A binding site made of helix faces and a short loop poses a mixed chemical problem: it presents greasy side chains, charged ones and exposed backbone close together, and a binder has to suit them all. The target here is an archaeal DUF1284 domain-containing protein, and the binder is a nanobody.

Target sequence: MRIRAHHLLCIQGFQGYGYSDVFIKHMATVIAQLHMNPEITITDSLDEICGACPHNDGQRCIKCGESVVRIDHTVLEMIHTSQGSSWHASDAIELTRSRFATMEDVNRVCGTCQWRKQCAFYMGIKKREEKEREKGS

Starting nanobody: QVQLVESGGGLVQPGGSLRLSCAASRSSISDYDVGWYRQAPGKERESVASHINDRIIVYADSVKGRFTISRDNAKNTVYLQMNSLKPEDTAVYYCTTLSPRPYSYSWGQGTQVTVSS

Modelled complex:
Amino acid sequence: MRIRAHHLLCIQGFQGYGYSDVFIKHMATVIAQLHMNPEITITDSLDEICGACPHNDGQRCIKCGESVVRIDHTVLEMIHTSQGSSWHASDAIELTRSRFATMEDVNRVCGTCQWRKQCAFYMGIKKREEKEREKGS
Amino acid sequence: QVQLVESGGGLVQPGGSLRLSCAASRSSISDYDVGWYRQAPGKERESVASHINDRIIVYADSVKGRFTISRDNAKNTVYLQMNSLKPEDTAVYYCTTLSPRPYSYSWGQGTQVTVSS
Repeated sequence: MRIRAHHLLCIQGFQGYGYSDVFIKHMATVIAQLHMNPEITITDSLDEICGACPHNDGQRCIKCGESVVRIDHTVLEMIHTSQGSSWHASDAIELTRSRFATMEDVNRVCGTCQWRKQCAFYMGIKKREEKEREKGS
Repeated sequence: QVQLVESGGGLVQPGGSLRLSCAASRSSISDYDVGWYRQAPGKERESVASHINDRIIVYADSVKGRFTISRDNAKNTVYLQMNSLKPEDTAVYYCTTLSPRPYSYSWGQGTQVTVSS
């Protein structure tokens, strides 16, 4: 299964919100397949999830173009791997959890995402930092 | 580490029903993603049904309308109700869970379902 790098974060935050009902069902299907802990190939191009995205023109993402590829490269850099590398899904996801631990980290990738308020990954980090700030004050 | 034990498999005629159970121990699974996958001889594993967080249920197209995943958190148990069974449903069925913290998968030893025509 091919998963583009920034989608490694999105699958962790998915709570049933997305571009369309078709996209939402497709995203949920991919996440269900990941429950089997398959081997995945991390990519910087169209992946399994992109197959149902309304911004996919069959060749590339048309919403952000170059920005989406830069976001993928940022994730690859932060987890210290390259596109085309093979991982067990659990190992790749756990690595993102260790490398995207602060709001500064996650905003490098998710800072302009329209789904931030509905994303359990983004909001989980935000709420954890707010609690730590409250304890420190 | 959560321990999972599947049960309820067996031999059934086409059109029959079975209810699979997955009893979890050593940890509560109330906040885990839970699911069922199956593997038939000579075939790759296939996700059958998943309950992702507390809202999202996904079924394979081949089982939609026939199978129902559910869980009983008070009993720490996951179920798969299988109706209108077909010979193509013959496989070993595995319960799976995903712990959110730490992020880890667990599965049981499986239970055999055989649908003979």

All structures and binding outcomes below are computational estimates, and none has been measured. Numbering runs sequentially along each chain rather than following an antibody scheme. Substitutions are always in the nanobody, and each design is built on and compared with the best so far, called the reference.

Initially, CDR2 lies against the target helix bearing Ala28, Ile31 and Ala32, and reaches the target's Phe14–Gly16 loop. CDR3 meets the target's His35, Ile93 and Arg97, while the framework covers its Met36.

The first design combines Ile52→Phe, Val58→Ile and Pro100→Leu, and scores above the start. Leu100 trades proline's backbone hydrogen bond to target Arg97 for packing on target Ile11, Ile31 and Ile93. Phe52 keeps target Ala28 and Ile31, and Ile58 extends to target Lys25. Fuller nonpolar contact plausibly helps, though the pose also shifts, with binder Tyr37 gaining a hydrogen bond to the target's Ala32 backbone. This becomes the reference.

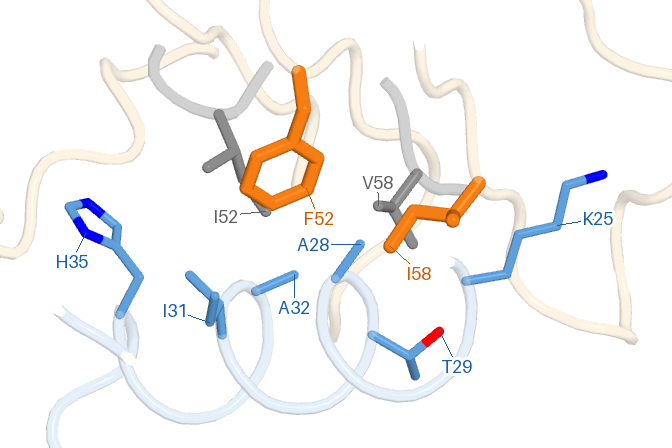
Ile52→Phe and Val58→Ile beside target Lys25, Ala28 and Ile31, with old side chains gray, new ones orange and target residues blue. Here and below, any dashes link polar atoms that lie close in one sampled model; some don't hold up in repeat predictions, and the text doesn't count them.

With Phe52→Ile, Asn53→Phe, Pro102→Gly and Tyr103→Phe, the design scores far below the reference. Phe53 gains the target loop, but Ile52 loses target Ile31. Phe103 lacks the hydroxyl for tyrosine's hydrogen bonds to the target backbone at Leu34, His35 and Asn37, and glycine may loosen CDR3.

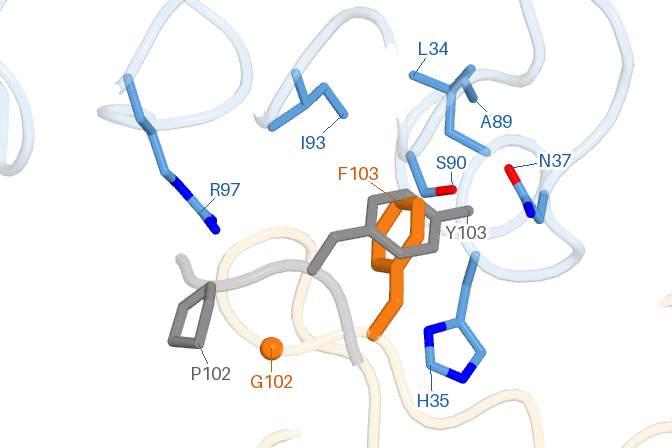
Tyr103→Phe and Pro102→Gly near target Leu34, His35, Asn37 and Ile93.

Asn53→Asp, Tyr103→Phe and Tyr105→Arg together score below the reference. Position 53 still only grazes target Gln15. Phe103 preserves tyrosine's packing without its hydrogen bonds, and Arg105 gives up the contact with target His35. Either loss could be responsible.

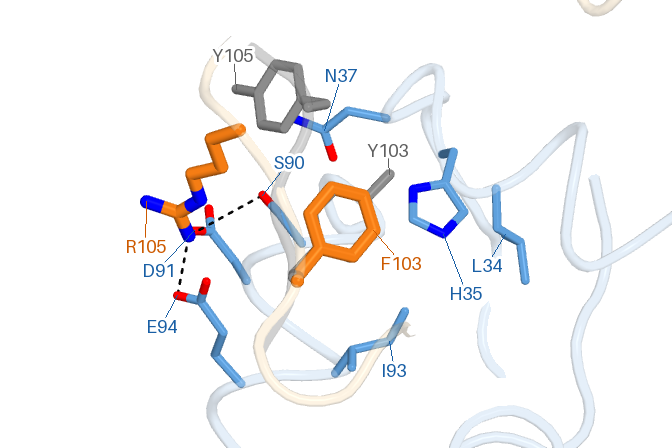
Tyr103→Phe and Tyr105→Arg near target His35, Asn37 and Ser90.

Next come Ile56→Thr, Leu100→Val and Tyr103→Ile, which score far below the reference. No reliable pose emerges, so there are no new contacts to read. Each substitution shrinks a side chain that was packing on the target, a possible cause.

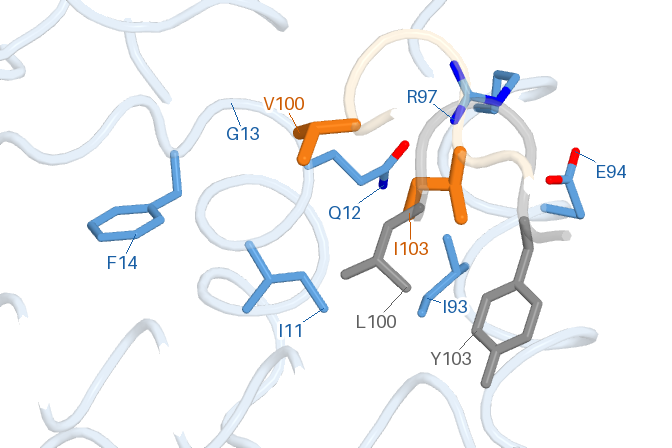
Tyr103→Ile and Leu100→Val, laid onto the reference pose near target Ile11, Phe14 and Ile93.

Pairing Asn53→Phe with Arg101→Tyr gives a design that scores above the reference. Where asparagine merely brushed target Gln15, Phe53 lies against Phe14, Gln15 and Gly16; glycine leaves backbone open to a flat ring. Tyr101 moves from arginine's contact with target Gln12 to target Ile93 and Arg97, removing a positive charge near the latter. Both are carried forward, their separate contributions unknown.

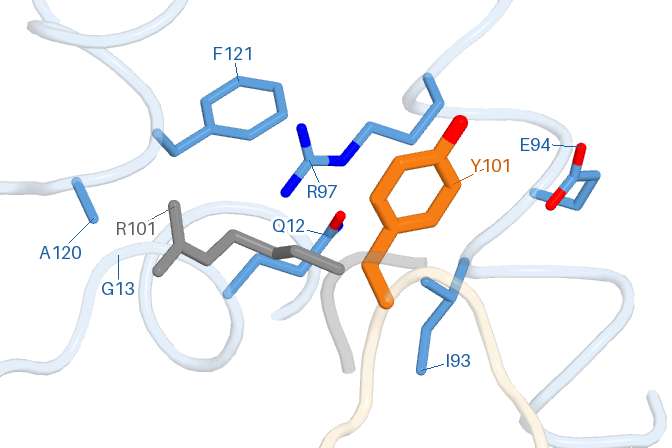
Arg101→Tyr among target Gln12, Ile93 and Arg97.

A design carrying Ile56→Arg, Thr96→Tyr, Leu98→Phe and Tyr103→Gln scores far below the new reference, and its placement is uncertain. Thr96, Leu98 and Tyr103 all touched target His35, so two bulkier rings may crowd that spot. Arginine also puts charge where isoleucine met target Ile24.

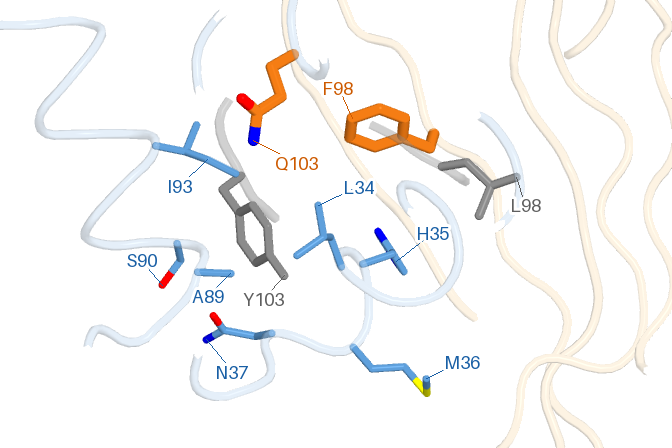
Tyr103→Gln and Leu98→Phe, laid onto the reference pose around target His35 and Asn37.

Phe52→Tyr with Thr97→Pro scores below the reference. Tyr52 touches target Phe14 in place of Ile31, perhaps because its hydroxyl suits the nonpolar patch less well. Proline, which has no backbone NH, loses threonine's backbone hydrogen bond to target His35.

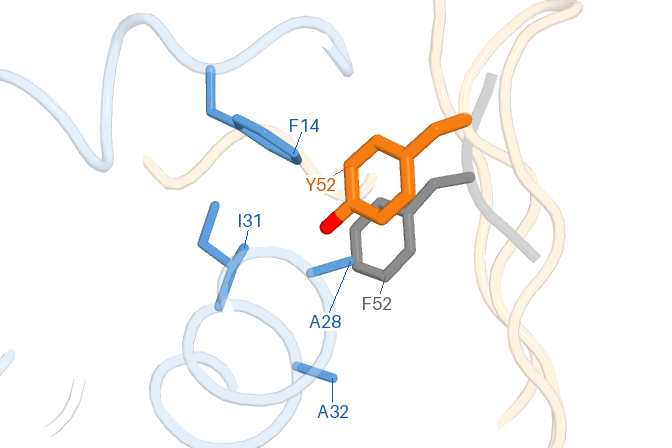
Phe52→Tyr beside target Phe14, Ala28 and Ile31.

Asp33→Asn, Ile56→Leu, Thr97→Leu and Ser99→Arg yield a design that scores above the reference. Leu56 exchanges target Gly16 for Phe14 and Ala28 while keeping Ile24, apparently bridging loop and helix. Binder Leu100 moves from target Ile11 toward Gln12 and Phe14, and binder Tyr101 reaches target Ala120.

Asn33 and Arg99 make no persistent contact, and Leu97 loses the hydrogen bond to target His35, so contacts reveal no benefit from those three. All four substitutions enter the reference.

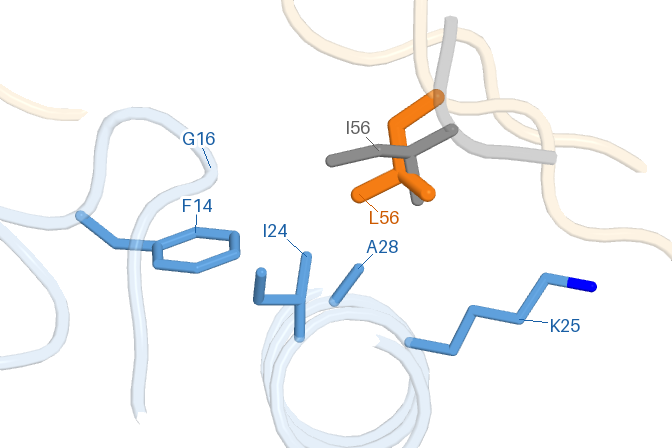
Ile56→Leu between target Phe14, Ile24 and Ala28.

The combination of Phe52→Gln, Leu56→Phe and Leu97→Asn scores below that reference. Gln52 retains the packing and adds a hydrogen bond to the target's Ala28 backbone, but Phe56 loses target Phe14 and Ala28. Asn97 makes no lasting contact, and binder Tyr37 loses its bond to target Ala32. The new polar contact does not appear to cover these losses.

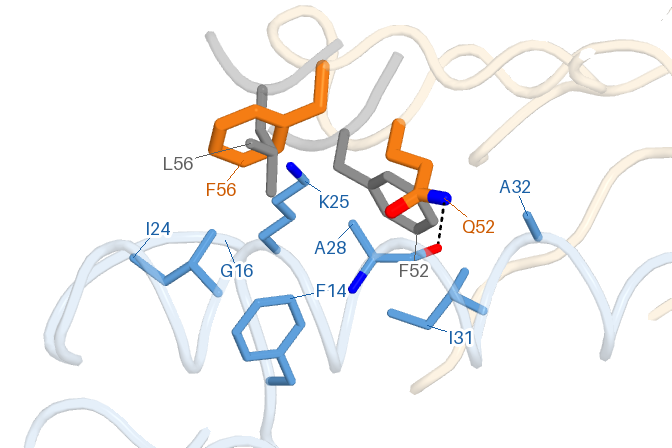
Phe52→Gln and Leu56→Phe near target Phe14, Ile24, Ala28 and Ile31.

After Phe53→Asn, Arg55→Gly and Leu97→Ile, the design scores far below the reference. Both the ring on the target loop and arginine's hydrogen bond to the target's Gln15 backbone disappear. Position 97 stays marginal, so releasing the loop is the likelier explanation.

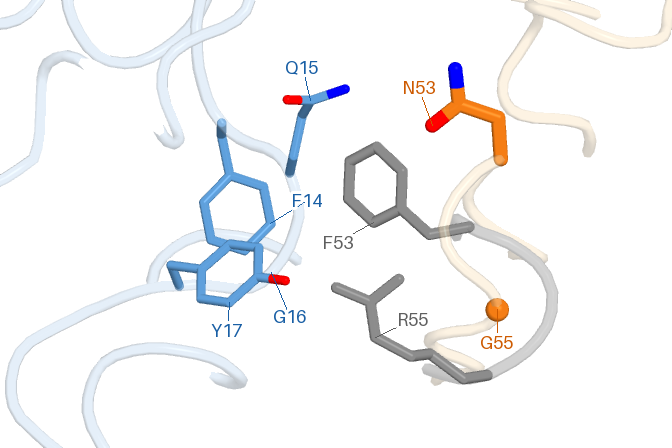
Phe53→Asn and Arg55→Gly facing target Phe14, Gln15 and Gly16.

Phe52→Ile plus Tyr103→Asp scores far below the reference. Ile52 again fails to reach target Ile31, and Asp103 abandons target Ile93, a poor partner for a carboxylate. Binder Phe53 and Leu56 also slip off target Phe14, suggesting that the disturbance spreads.

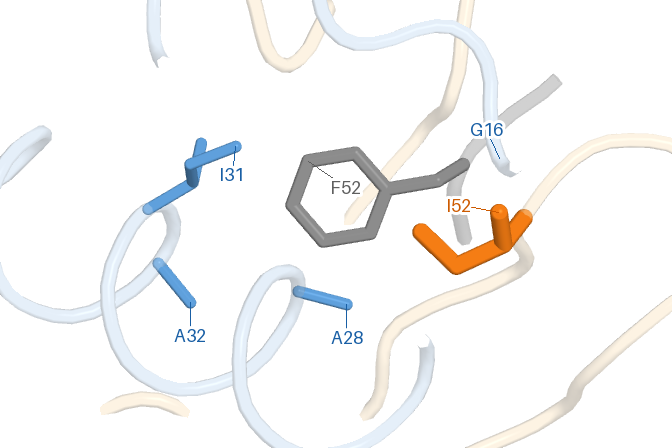
Phe52→Ile beside target Ala28 and Ile31.

When Phe53→Gln accompanies Leu100→Trp, the design scores far below the reference. Gln53 hardly touches the target loop. Trp100 hydrogen-bonds to the target's Ile11 backbone and Arg97, but gives up leucine's packing on target Phe14 and Ile31. Once more, added hydrogen bonds seem not to repay lost nonpolar contact.

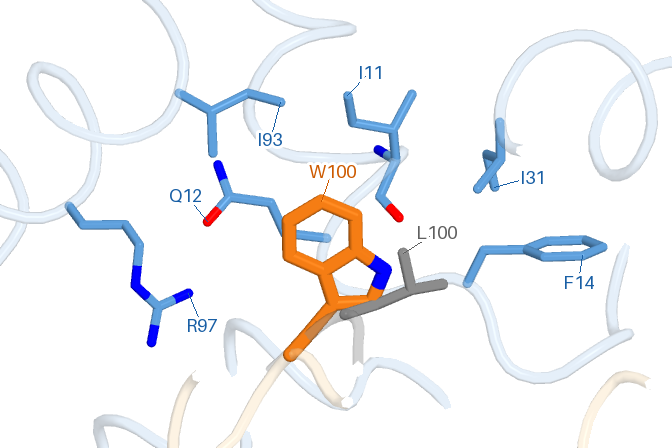
Leu100→Trp among target Ile11, Phe14, Ile31 and Arg97.

Leu97→Lys, Leu100→Gly and Tyr103→Gly produce a design scoring far below the reference. Lys97 stays peripheral, while the glycines remove the packing on target Phe14, Ile31 and Ile93. Binder Tyr101 leaves target Ala120 and Phe121, consistent with a less well supported CDR3.

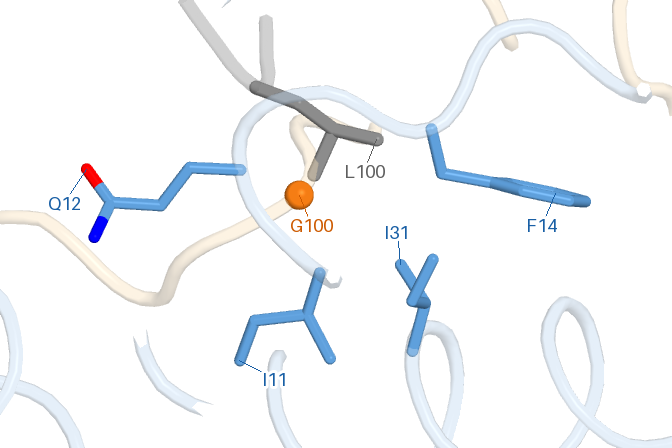
Leu100→Gly facing target Gln12, Phe14 and Ile31.

The design with Leu56→Ile, Leu100→Asn and Tyr105→Phe scores far below the reference. Asn100 is roughly leucine's size but polar, and replaces its packing with a hydrogen bond to the target's Phe14 backbone. Ile56 loses target Phe14 and Ala28, further thinning the nonpolar cluster. Phe105 still rests on target His35, although binder Thr96 no longer does.

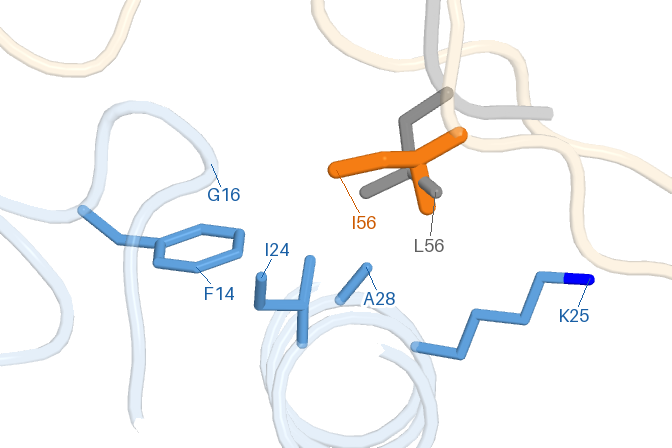
Leu56→Ile near target Phe14, Gly16, Ile24 and Ala28.

Phe52→Asp together with Tyr101→Pro scores far below the reference, without a dependable pose. Aspartate would bring charge against target Ala28 and Ile31. Proline removes the ring that lay on target Ala120, Phe121 and Gly124, and may reshape CDR3.

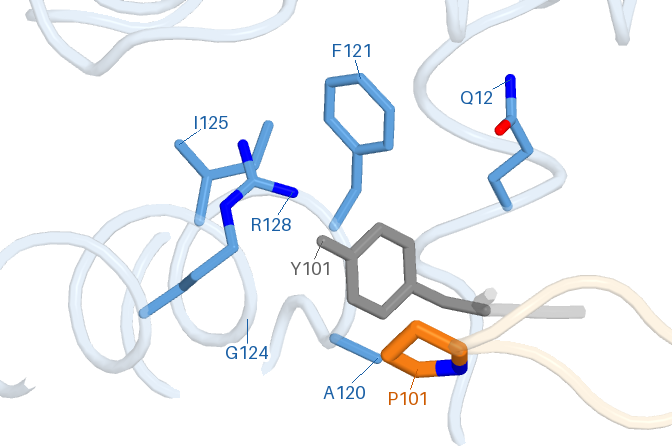
Tyr101→Pro, laid onto the reference pose near target Ala120, Phe121 and Gly124.

Introducing Phe52→Tyr, Phe53→Trp, Ile58→Val and Thr96→Leu gives a design that scores far below the reference and cannot be placed with confidence. Enlarging the neighboring rings might crowd the target's loop and helix, and leucine cannot make threonine's side-chain hydrogen bond to target His35.

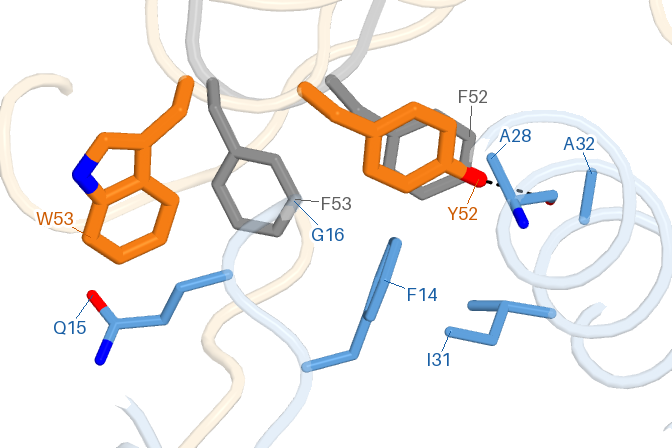
Phe53→Trp and Phe52→Tyr, laid onto the reference pose near target Phe14, Gln15 and Ile31.

Phe53→Asn, Leu56→Ile, Ile58→Val and Tyr103→Phe score below the reference. Asn53 swaps the ring's loop packing for a hydrogen bond to the target's Gln15 backbone, and Ile56 loses target Ala28. Val58 keeps isoleucine's partners, while Phe103 shifts from target Ile93 to Arg97. Thinner packing in CDR2 is a plausible cause.

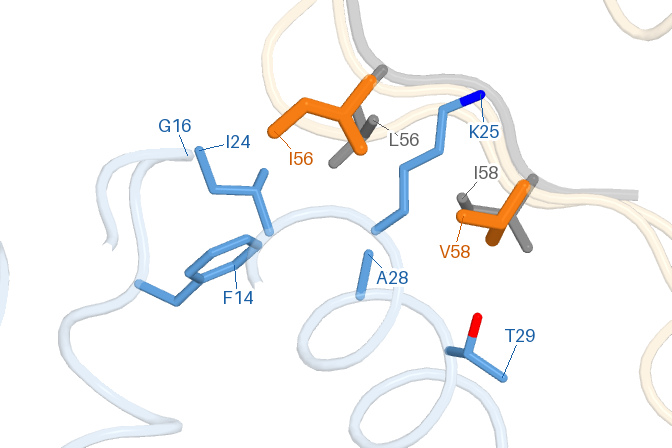
Leu56→Ile and Ile58→Val near target Phe14, Ile24, Lys25 and Ala28.

The best design overall is therefore the one that introduced Asp33→Asn, Ile56→Leu, Thr97→Leu and Ser99→Arg, on top of Ile52→Phe, Asn53→Phe, Val58→Ile, Pro100→Leu and Arg101→Tyr. It scores far above the start, and its interface is predicted with confidence.

Its sequence: QVQLVESGGGLVQPGGSLRLSCAASRSSISDYNVGWYRQAPGKERESVASHFFDRLIIYADSVKGRFTISRDNAKNTVYLQMNSLKPEDTAVYYCTLLRLYPYSYSWGQGTQVTVSS

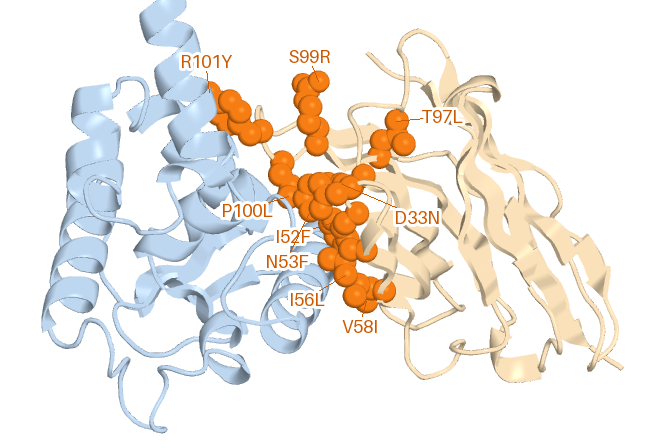
The whole final complex, with the target pale blue, the binder pale orange and side chains that differ from the start as orange spheres.

Since substitutions always came in groups, preferences at single positions remain inferences. The predictions favor a close-fitting nonpolar cover over the target's Phe14, Ile24, Ala28 and Ile31, supplied by binder Phe52, Leu56 and Leu100, with Ile58 alongside. On the target loop, they favor a phenyl ring at binder position 53 and a backbone hydrogen bond from Arg55.

In CDR3, they favor tyrosines at 101 and 103, facing the target's Ala120–Gly124 stretch and Ile93 respectively. Target His35 is best served by binder Thr96, small and able to hydrogen-bond, surrounded by Tyr37, Leu98, Tyr105 and Trp107. Binder Tyr37 and Arg45 also cover target Met36.

The predictions disfavor charge or glycine at the nonpolar contacts, extra bulk where the fit is already close, and trading packing on target Phe14 or Ile31 for a hydrogen bond.